# Design review: a minibinder for a Thermodesulfobacteriota SH3 domain-containing protein

The target is an SH3 domain-containing protein from Thermodesulfobacteriota, and the sequence used here may be only one domain of it.

Target sequence: MNKTAPFKILRTCLLATPLIFSLAGSVNAKSIGKDQVNIREQPNTNSPVLFIAPLGYPIKIVKESNGWVYFKDWQNNNGWVHKPLISNIDTAVIIVEKANIRSTSNTSGSVVANAEFGEIYTIQARAKNWVKLGYYESGATVGWIRTDLIFGH

The starting design is a helical minibinder of 93 residues: DDEDDDEYSPADQADLVRAVEQLIEALGIEPTPAEARLYRDPRARASVRSRDDLAALLGPDSPLPPELAQALALNRARRRVRRREERARREGR

Predicted structure:
């Protein structure tokens, strides 16, 4: 019963940036592309479900195996998801209790909306320390938010 | 007071049932009698209109498992975003 795999990442990184893969034209940001997706302990459909992810849940891919993807998120949740359930759509999730969304990519912009923990938006643009958020369904712009208030940028 | 975000709509109640079913089946978590009643009885579900109603039904000795609490919080957040988008569309924003 001991699942204490201490995530003491003693390994340093492969310092090689994935430049070459960026030249392949792939969008690097990933998110869950279907609603209510099972995240599993092992890369197969018989494995226990650890949690359930909503549409647009942003993920940081760690590795792939046999049509499955292993990822991490901002809460140290991790697990395997069936690769066809992943989308290339860039999204962000709000990781603070409340956040201002502003008309411009700076603190002088007027507050145009308030977001709360767990809300998921698409990323439409990036400016130093800011991202422009959009609605997933309609694509309409919501406004700008600081990158330290989100995960997935 | 956080009354609007605390209200459990019929959609919230359906999400609660689905999440409980999924967690019981997938995680092997044994439900309390209060959770089992919420799972099986539509009238018990319909009586949950707020966080206080849910706490009264489940009791202090039976907190939601963390996985279920997370699933519910994320689903409520998604519904909030959808409502905001719909309001903005109606208002021409």
């Amino acid at each position: 019963m001991n699942k204490t795999a201490p995530f003491k990442i003693l390994r340093t990184c492969l310092l090689a940036t994935p430049l070459i893969f960026s030249l392949a034209g792939s969008v690097n940001a990933k998110s869950i592309g279907k609603d209510q997706v099972n995240i599993r302990e092992q890369p197969n459909t018989n494995s226990p479900v650890l949690f359930i992810a909503p549409l647009g849940y942003p993920i940081k891919i760690v590795k792939e195996s046999n049509g499955w993807v292993y990822f991490k998120d901002w809460q140290n949740n991790n697990g395997w998801v069936h690769k066809p359930l992943i989308s290339n759509i860039d999204t962000a999730v709000i990781i603070v209790e409340k956040a201002n969304i502003r008309s411009t990519s700076n603190t002088s912009g007027s507050v145009v909306a308030n977001a709360e923990f767990g809300e998921i938006y698409t990323i439409q643009a990036r400016a130093k320390n800011w991202v422009k958020l959009g609605y997933y369904e309609s694509g309409a712009t919501v406004g700008w938010i600081r990158t330290d208030l989100i995960f997935g940028h | 007071d956080d009354e609007d975000d605390d209200e459990y709509s019929p959609a919230d109640q359906a999400d609660l049932v689905r999440a409980v079913e999924q967690l019981i089946e997938a995680l092997g978590i044994e439900p309390t009698p209060a959770e089992a009643r919420l799972y099986r009885d539509p009238r018990a579900r319909a009586s949950v209109r707020s966080r206080d109603d849910l706490a009264a039904l489940l009791g202090p000795d039976s907190p939601l498992p963390p996985e279920l609490a997370q699933a519910l919080a994320l689903n409520r957040a998604r519904r909030r975003v959808r409502r905001r988008e719909e309001r903005a569309r109606r208002e021409g924003r």

The site is built from strands and loops. It includes a nonpolar stretch around target I52, P54 and Y57, and an acidic one around E116 and E119, with Y121 and Y135 nearby. The binder's helix 5 spans both, while helix 1 reaches target I52.

Every structure and binding effect described here is computed, not measured. Mutations are always in the binder, and each candidate is compared with the parent sequence, meaning the best design up to that point.

## 1. A77→T + R78→K

A77→T + R78→K is expected to weaken binding. In the parent, binder A77 rests against target G118 and E119, while its helix 5 neighbor R78 forms a salt bridge with target D35 and lies on P54. The candidate has no reliable pose. Threonine's branch may crowd the target, or lysine may substitute poorly for arginine's broad charged tip. The parent sequence stays.

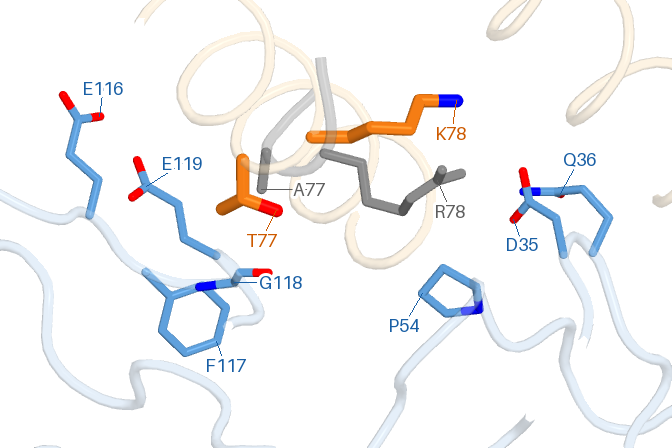
A77→T + R78→K laid onto the parent's pose near target D35, P54, G118 and E119, with old side chains gray, new ones orange and target residues blue. Dashes in these pictures mark polar contacts in a single prediction; a bond that most other predictions lack is treated as absent in the text.

## 2. R18→K + N75→S

Predicted affinity for the R18→K + N75→S variant stays about the same. Neither arginine nor lysine at position 18, in helix 1, makes steady contact. Serine at 75 gives up asparagine's hydrogen bond to target Q36, while binder R78 and E85 add packing on target D35 and S138. The lost bond seems dispensable or easily offset. Neither mutation is kept.

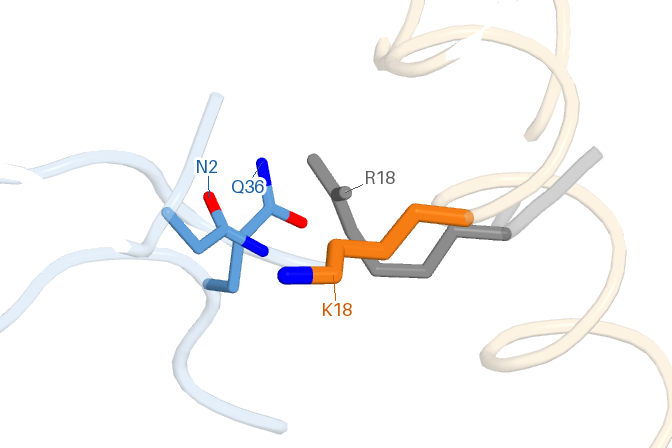
R18→K with target N2 and Q36.

## 3. R78→Y + R80→D

The predicted change in binding for R78→Y + R80→D is a decrease. Tyrosine at 78 packs on target P54 and L55 but loses the D35 salt bridge. Binder R80 pairs with target E116 and E119 and hydrogen-bonds to the F117 backbone; aspartate replaces all that with a negative charge close to E119. The pose shifts, gaining contacts with target E137 and losing others with I52 and N114. Poorer charge matching is the likely cause, and the parent stands.

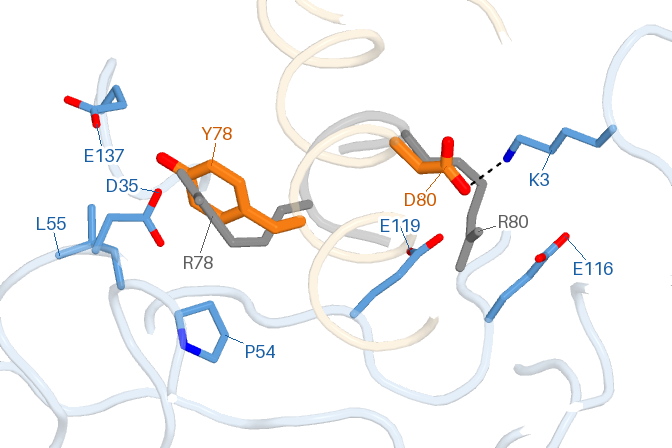
R78→Y + R80→D with target D35, P54, L55, E116, E119 and E137.

## 4. A77→K + R89→E

A77→K + R89→E is expected to weaken binding greatly. No dependable pose emerges. Binder R89, late in helix 5, only grazes target S138, so suspicion falls more on position 77. Lysine's charge might suit target E119, but its long chain probably cannot fit where alanine meets G118. The candidate is dropped.

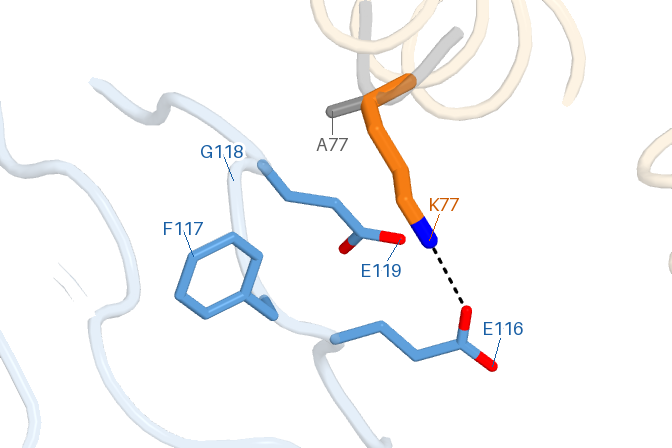
A77→K with target E116, F117, G118 and E119.

## 5. A77→L + E85→D

Predicted affinity for the A77→L + E85→D variant falls sharply. Again the binder cannot be placed with confidence. Leucine is nonpolar like alanine, but much bulkier against target G118. Binder E85 packs on target Y135 and hydrogen-bonds to S138, and the shorter aspartate may not reach them. Either could be responsible, and neither is kept.

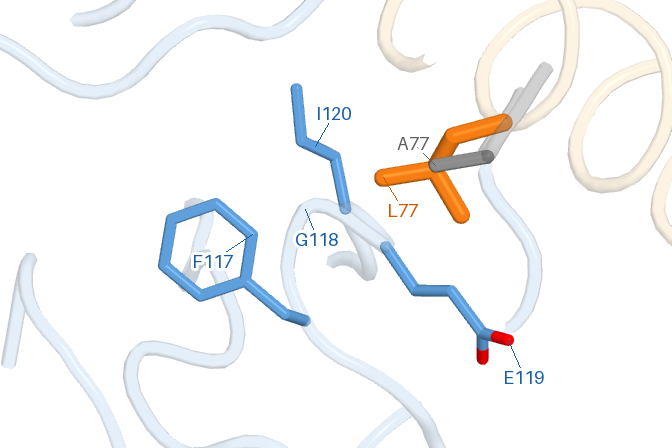
A77→L laid onto the parent's pose beside target F117, G118, E119 and I120.

## 6. R18→G + A77→K

For R18→G + A77→K, the computed change in binding is a large decrease. The pose is uncertain. Binder R18 has no steady contact to lose, though glycine could loosen helix 1. Lysine at 77 has now fared badly with two different partners, which strengthens the inference that there is little room over target G118. The parent is unchanged.

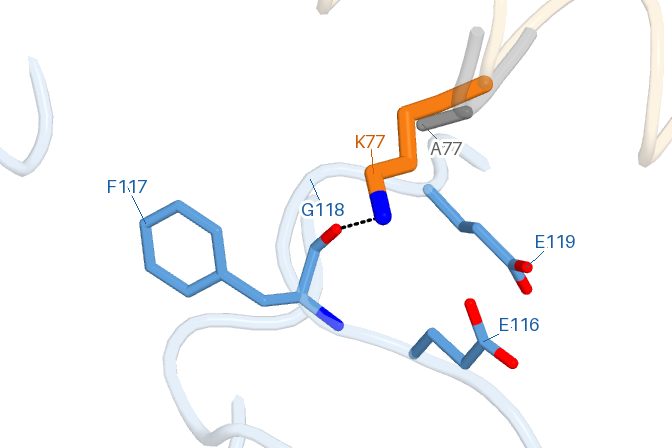
A77→K with target residues E116 through E119.

## 7. Q70→I + R80→F

Q70→I + R80→F is expected to weaken binding severely. The model finds no trustworthy pose. Binder Q70, in helix 5, only brushes target F51, Y57, Q75 and N77. Phenylalanine at 80 cannot supply arginine's salt bridges to target E116 and E119, which seems the greater cost, although isoleucine is not tested alone. The pair is discarded.

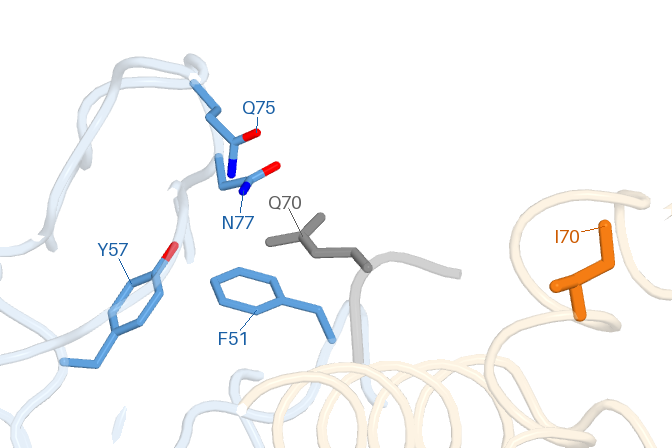
Q70→I laid onto the parent's pose near target F51, Y57, Q75 and N77.

## 8. E67→I + A71→F

Predicted affinity for the E67→I + A71→F variant rises sharply. In the parent, binder E67 scarcely reaches target L50 and A71 makes no steady contact. Isoleucine now packs on target L50 and F51, and phenylalanine, one turn along helix 5, on Q36 and I52. Binder Q22 trades its packing on I52 for a hydrogen bond to Q36.

Covering this largely nonpolar strand surface probably explains the gain, though each mutation's share is unknown. This candidate becomes the parent sequence.

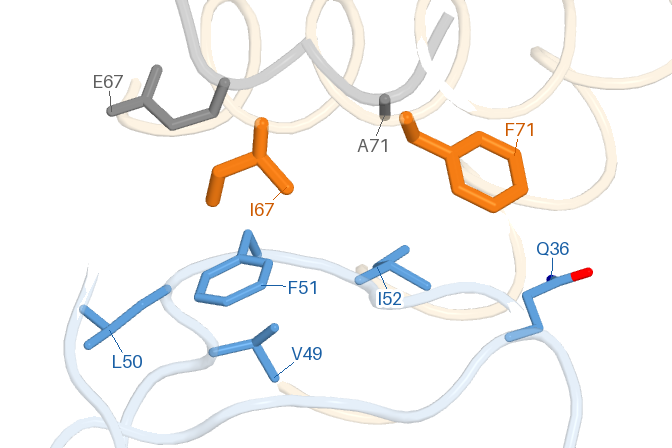
E67→I + A71→F with target Q36, V49, L50, F51 and I52.

## 9. A19→L + R78→Y

The modelled effect of A19→L + R78→Y on binding is a decrease. Leucine in helix 1 packs on target Q36 and I52, which alanine hardly reaches, and packing grows elsewhere too. However, binder Q22 loses a hydrogen bond to Q36. Tyrosine at 78 hydrogen-bonds to target E137 in place of arginine's D35 salt bridge and P54 packing. The polar losses may outweigh the added surface. The parent is retained.

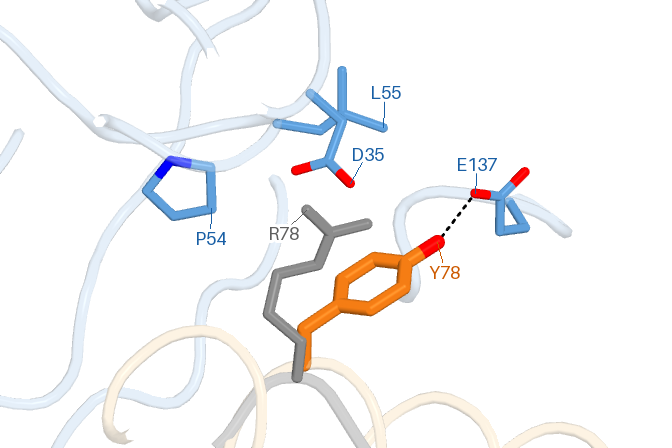
R78→Y with target D35, P54, L55 and E137.

## 10. Q70→W + R93→L

Q70→W + R93→L is expected to leave binding roughly as it is. Binder Q70 packs on target F51 in this parent, and tryptophan extends that to W74, Q75 and F117. Position 93, the binder's last residue, has no steady contact either way. The contacts do not explain why broader packing brings no gain. Neither mutation carries forward.

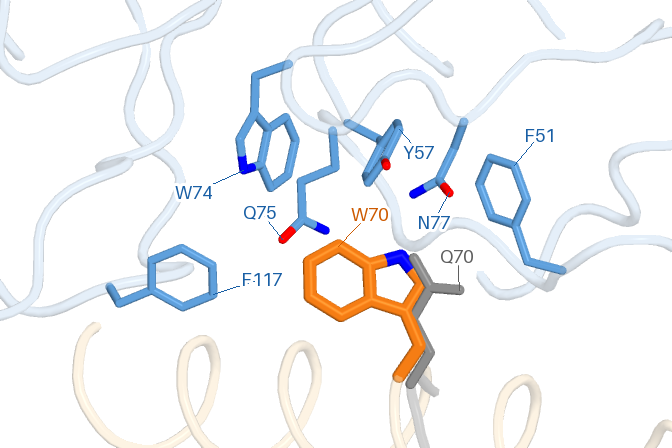
Q70→W with target F51, Y57, W74, Q75, N77 and F117.

## 11. Q22→E + I67→V

Predicted affinity for the Q22→E + I67→V variant goes down. Binder Q22, in helix 1, hydrogen-bonds to target Q36, including its backbone, and to N38. Glutamate lacks the amide's donor group and makes only glancing contact. The shorter valine at 67 keeps target F51 but loses L50. Both losses plausibly count, despite new packing of binder A26 on target V49. The parent stays.

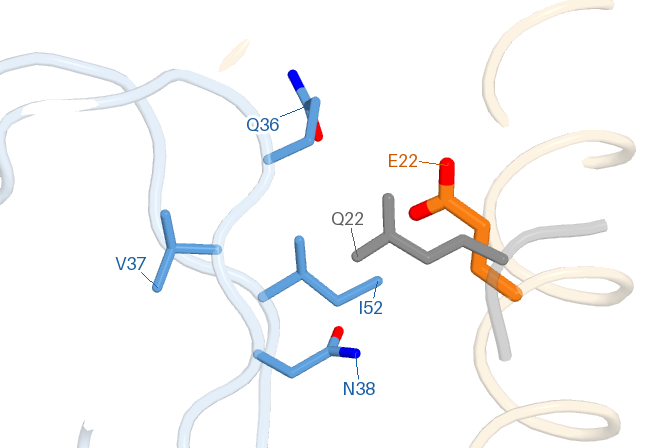
Q22→E with target Q36, V37, N38 and I52.

## 12. I29→R + Q70→R

The predicted change in binding for I29→R + Q70→R is an increase. Arginine at 70 replaces glutamine's packing on target F51 with a hydrogen bond to Y57 and a salt bridge to D73. Loop position 29 has no steady target contact before or after. The new polar pairing is the likelier explanation, although no variant separates the mutations. Both enter the parent sequence.

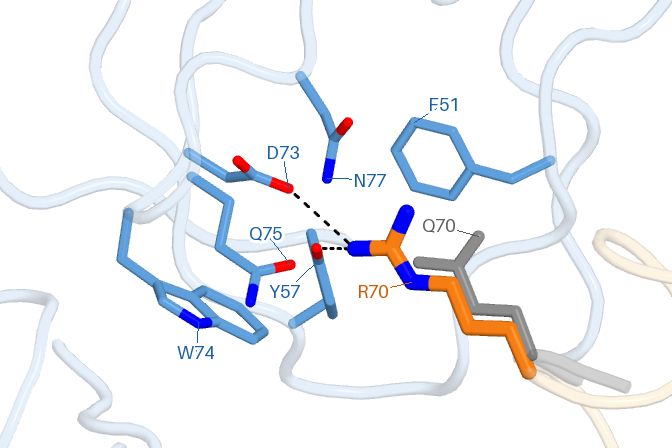
Q70→R with target F51, Y57, D73, W74, Q75 and N77.

## 13. Q22→Y + L74→Y

Q22→Y + L74→Y is expected to reduce binding. Tyrosine at 22 keeps a hydrogen bond to target N38 and packs on I52, but loses Q36. Tyrosine at 74, in helix 5, retains leucine's packing on target P54 and Y57 and adds W74 and G118. Meanwhile binder R70 loses its bond to Y57, R78 leaves P54, and the R18 backbone loses a bond to Q36. The larger rings may disturb neighboring interactions. Neither is adopted.

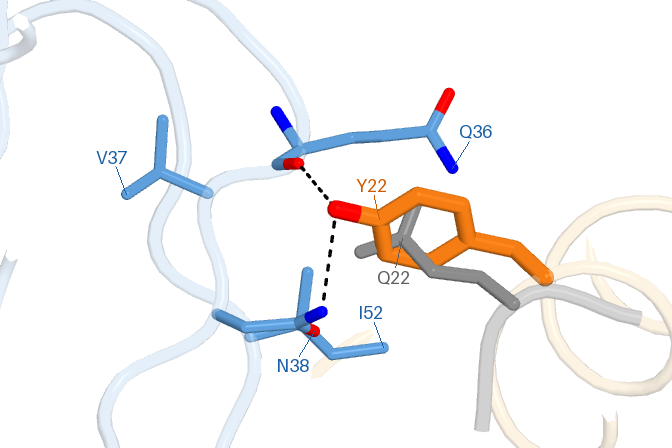
Q22→Y with target Q36, V37, N38 and I52.

## 14. S47→G + G92→E

Predicted affinity for the S47→G + G92→E variant is about level with the parent's. Binder positions 47, in helix 3, and 92, at the end of helix 5, make no steady target contact in either design, which fits the result. The parent is kept.

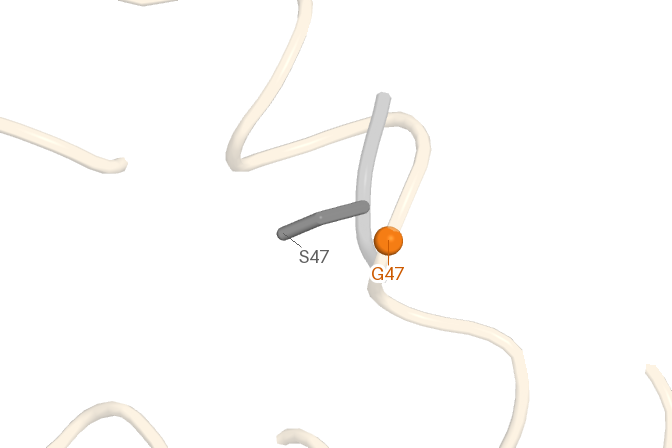
S47→G, with no target residue close enough to be drawn.

## 15. A73→F + N75→R

For A73→F + N75→R, the computed change in binding is a decrease. Phenylalanine packs on target W74, F117 and G118, where alanine has no steady contact. Arginine at 75 loses asparagine's faint touch on target P54. In helix 1, the R18 backbone bond to target Q36 disappears, as does Q22's packing on Q36 and N38. Added bulk on helix 5 may ease helix 1 away from the target. The candidate is set aside.

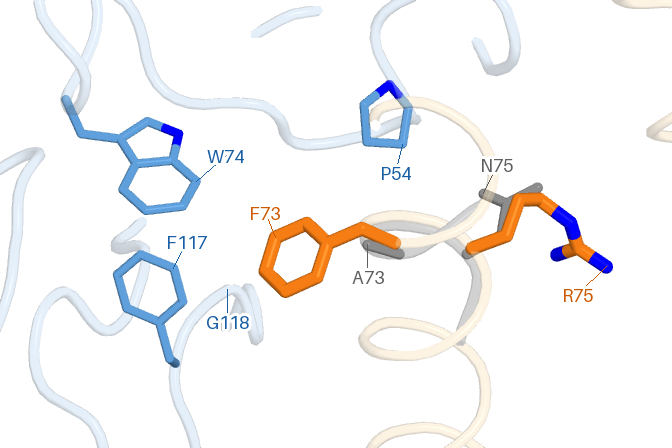
A73→F + N75→R with target P54, W74, F117 and G118.

## 16. N75→S + R84→P

N75→S + R84→P is expected to weaken binding drastically. No pose can be assigned with confidence. Binder R84 forms a salt bridge with target E119, hydrogen-bonds to Y121 and the N114 backbone, and packs on Y135. Proline cannot reproduce that network and tends to break helices. It is the likelier cause, since N75→S was tolerated in candidate 2, though on an earlier parent. Neither mutation is kept.

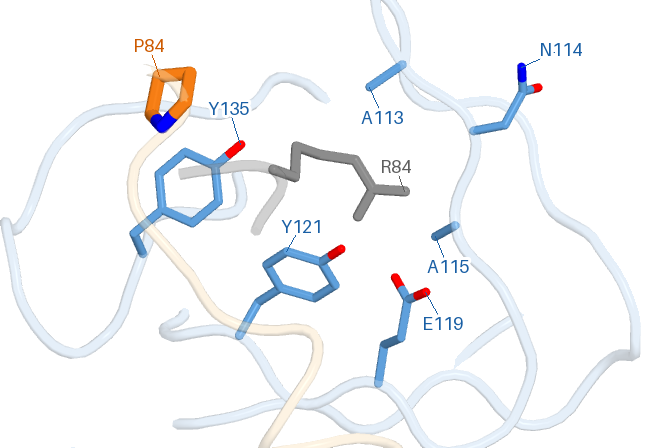
R84→P laid onto the parent's pose near target N114, E119, Y121 and Y135.

## The resulting design

The best design is candidate 12, carrying I29→R + E67→I + Q70→R + A71→F. Its predicted binding is far better than the starting design's, and its interface is modelled with confidence.

Final sequence: DDEDDDEYSPADQADLVRAVEQLIEALGREPTPAEARLYRDPRARASVRSRDDLAALLGPDSPLPPILARFLALNRARRRVRRREERARREGR

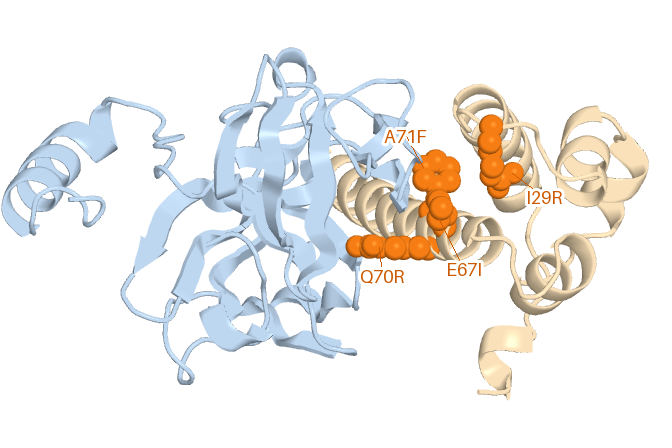
The final complex, with the target pale blue, the binder pale orange and side chains that differ from the start as orange spheres.

## What the target wants

Because mutations were tested in pairs, preferences at single positions remain inferences. The predictions favor nonpolar cover of the target's L50–Y57 stretch: isoleucine at binder position 67, phenylalanine at 71 and leucine at 74, supported by L23 on target V49 and I52.

They also favor arginine opposite the target's acids, with binder R70 at D73, R78 at D35, R80 at E116 and E119, and R84 at E119. Glutamine at 22 suits target Q36 and N38. At the far end, binder V81 packs on target Y121 and Y135, and E85 reaches S138.

The predictions argue against anything larger than alanine at 77, against removing the charge at 78 or 80, and against proline at 84. Extra bulk at 19, 22, 73 or 74 appears only in candidates that lose existing hydrogen bonds and have weaker predicted binding, so new packing looks most useful when it leaves those bonds intact.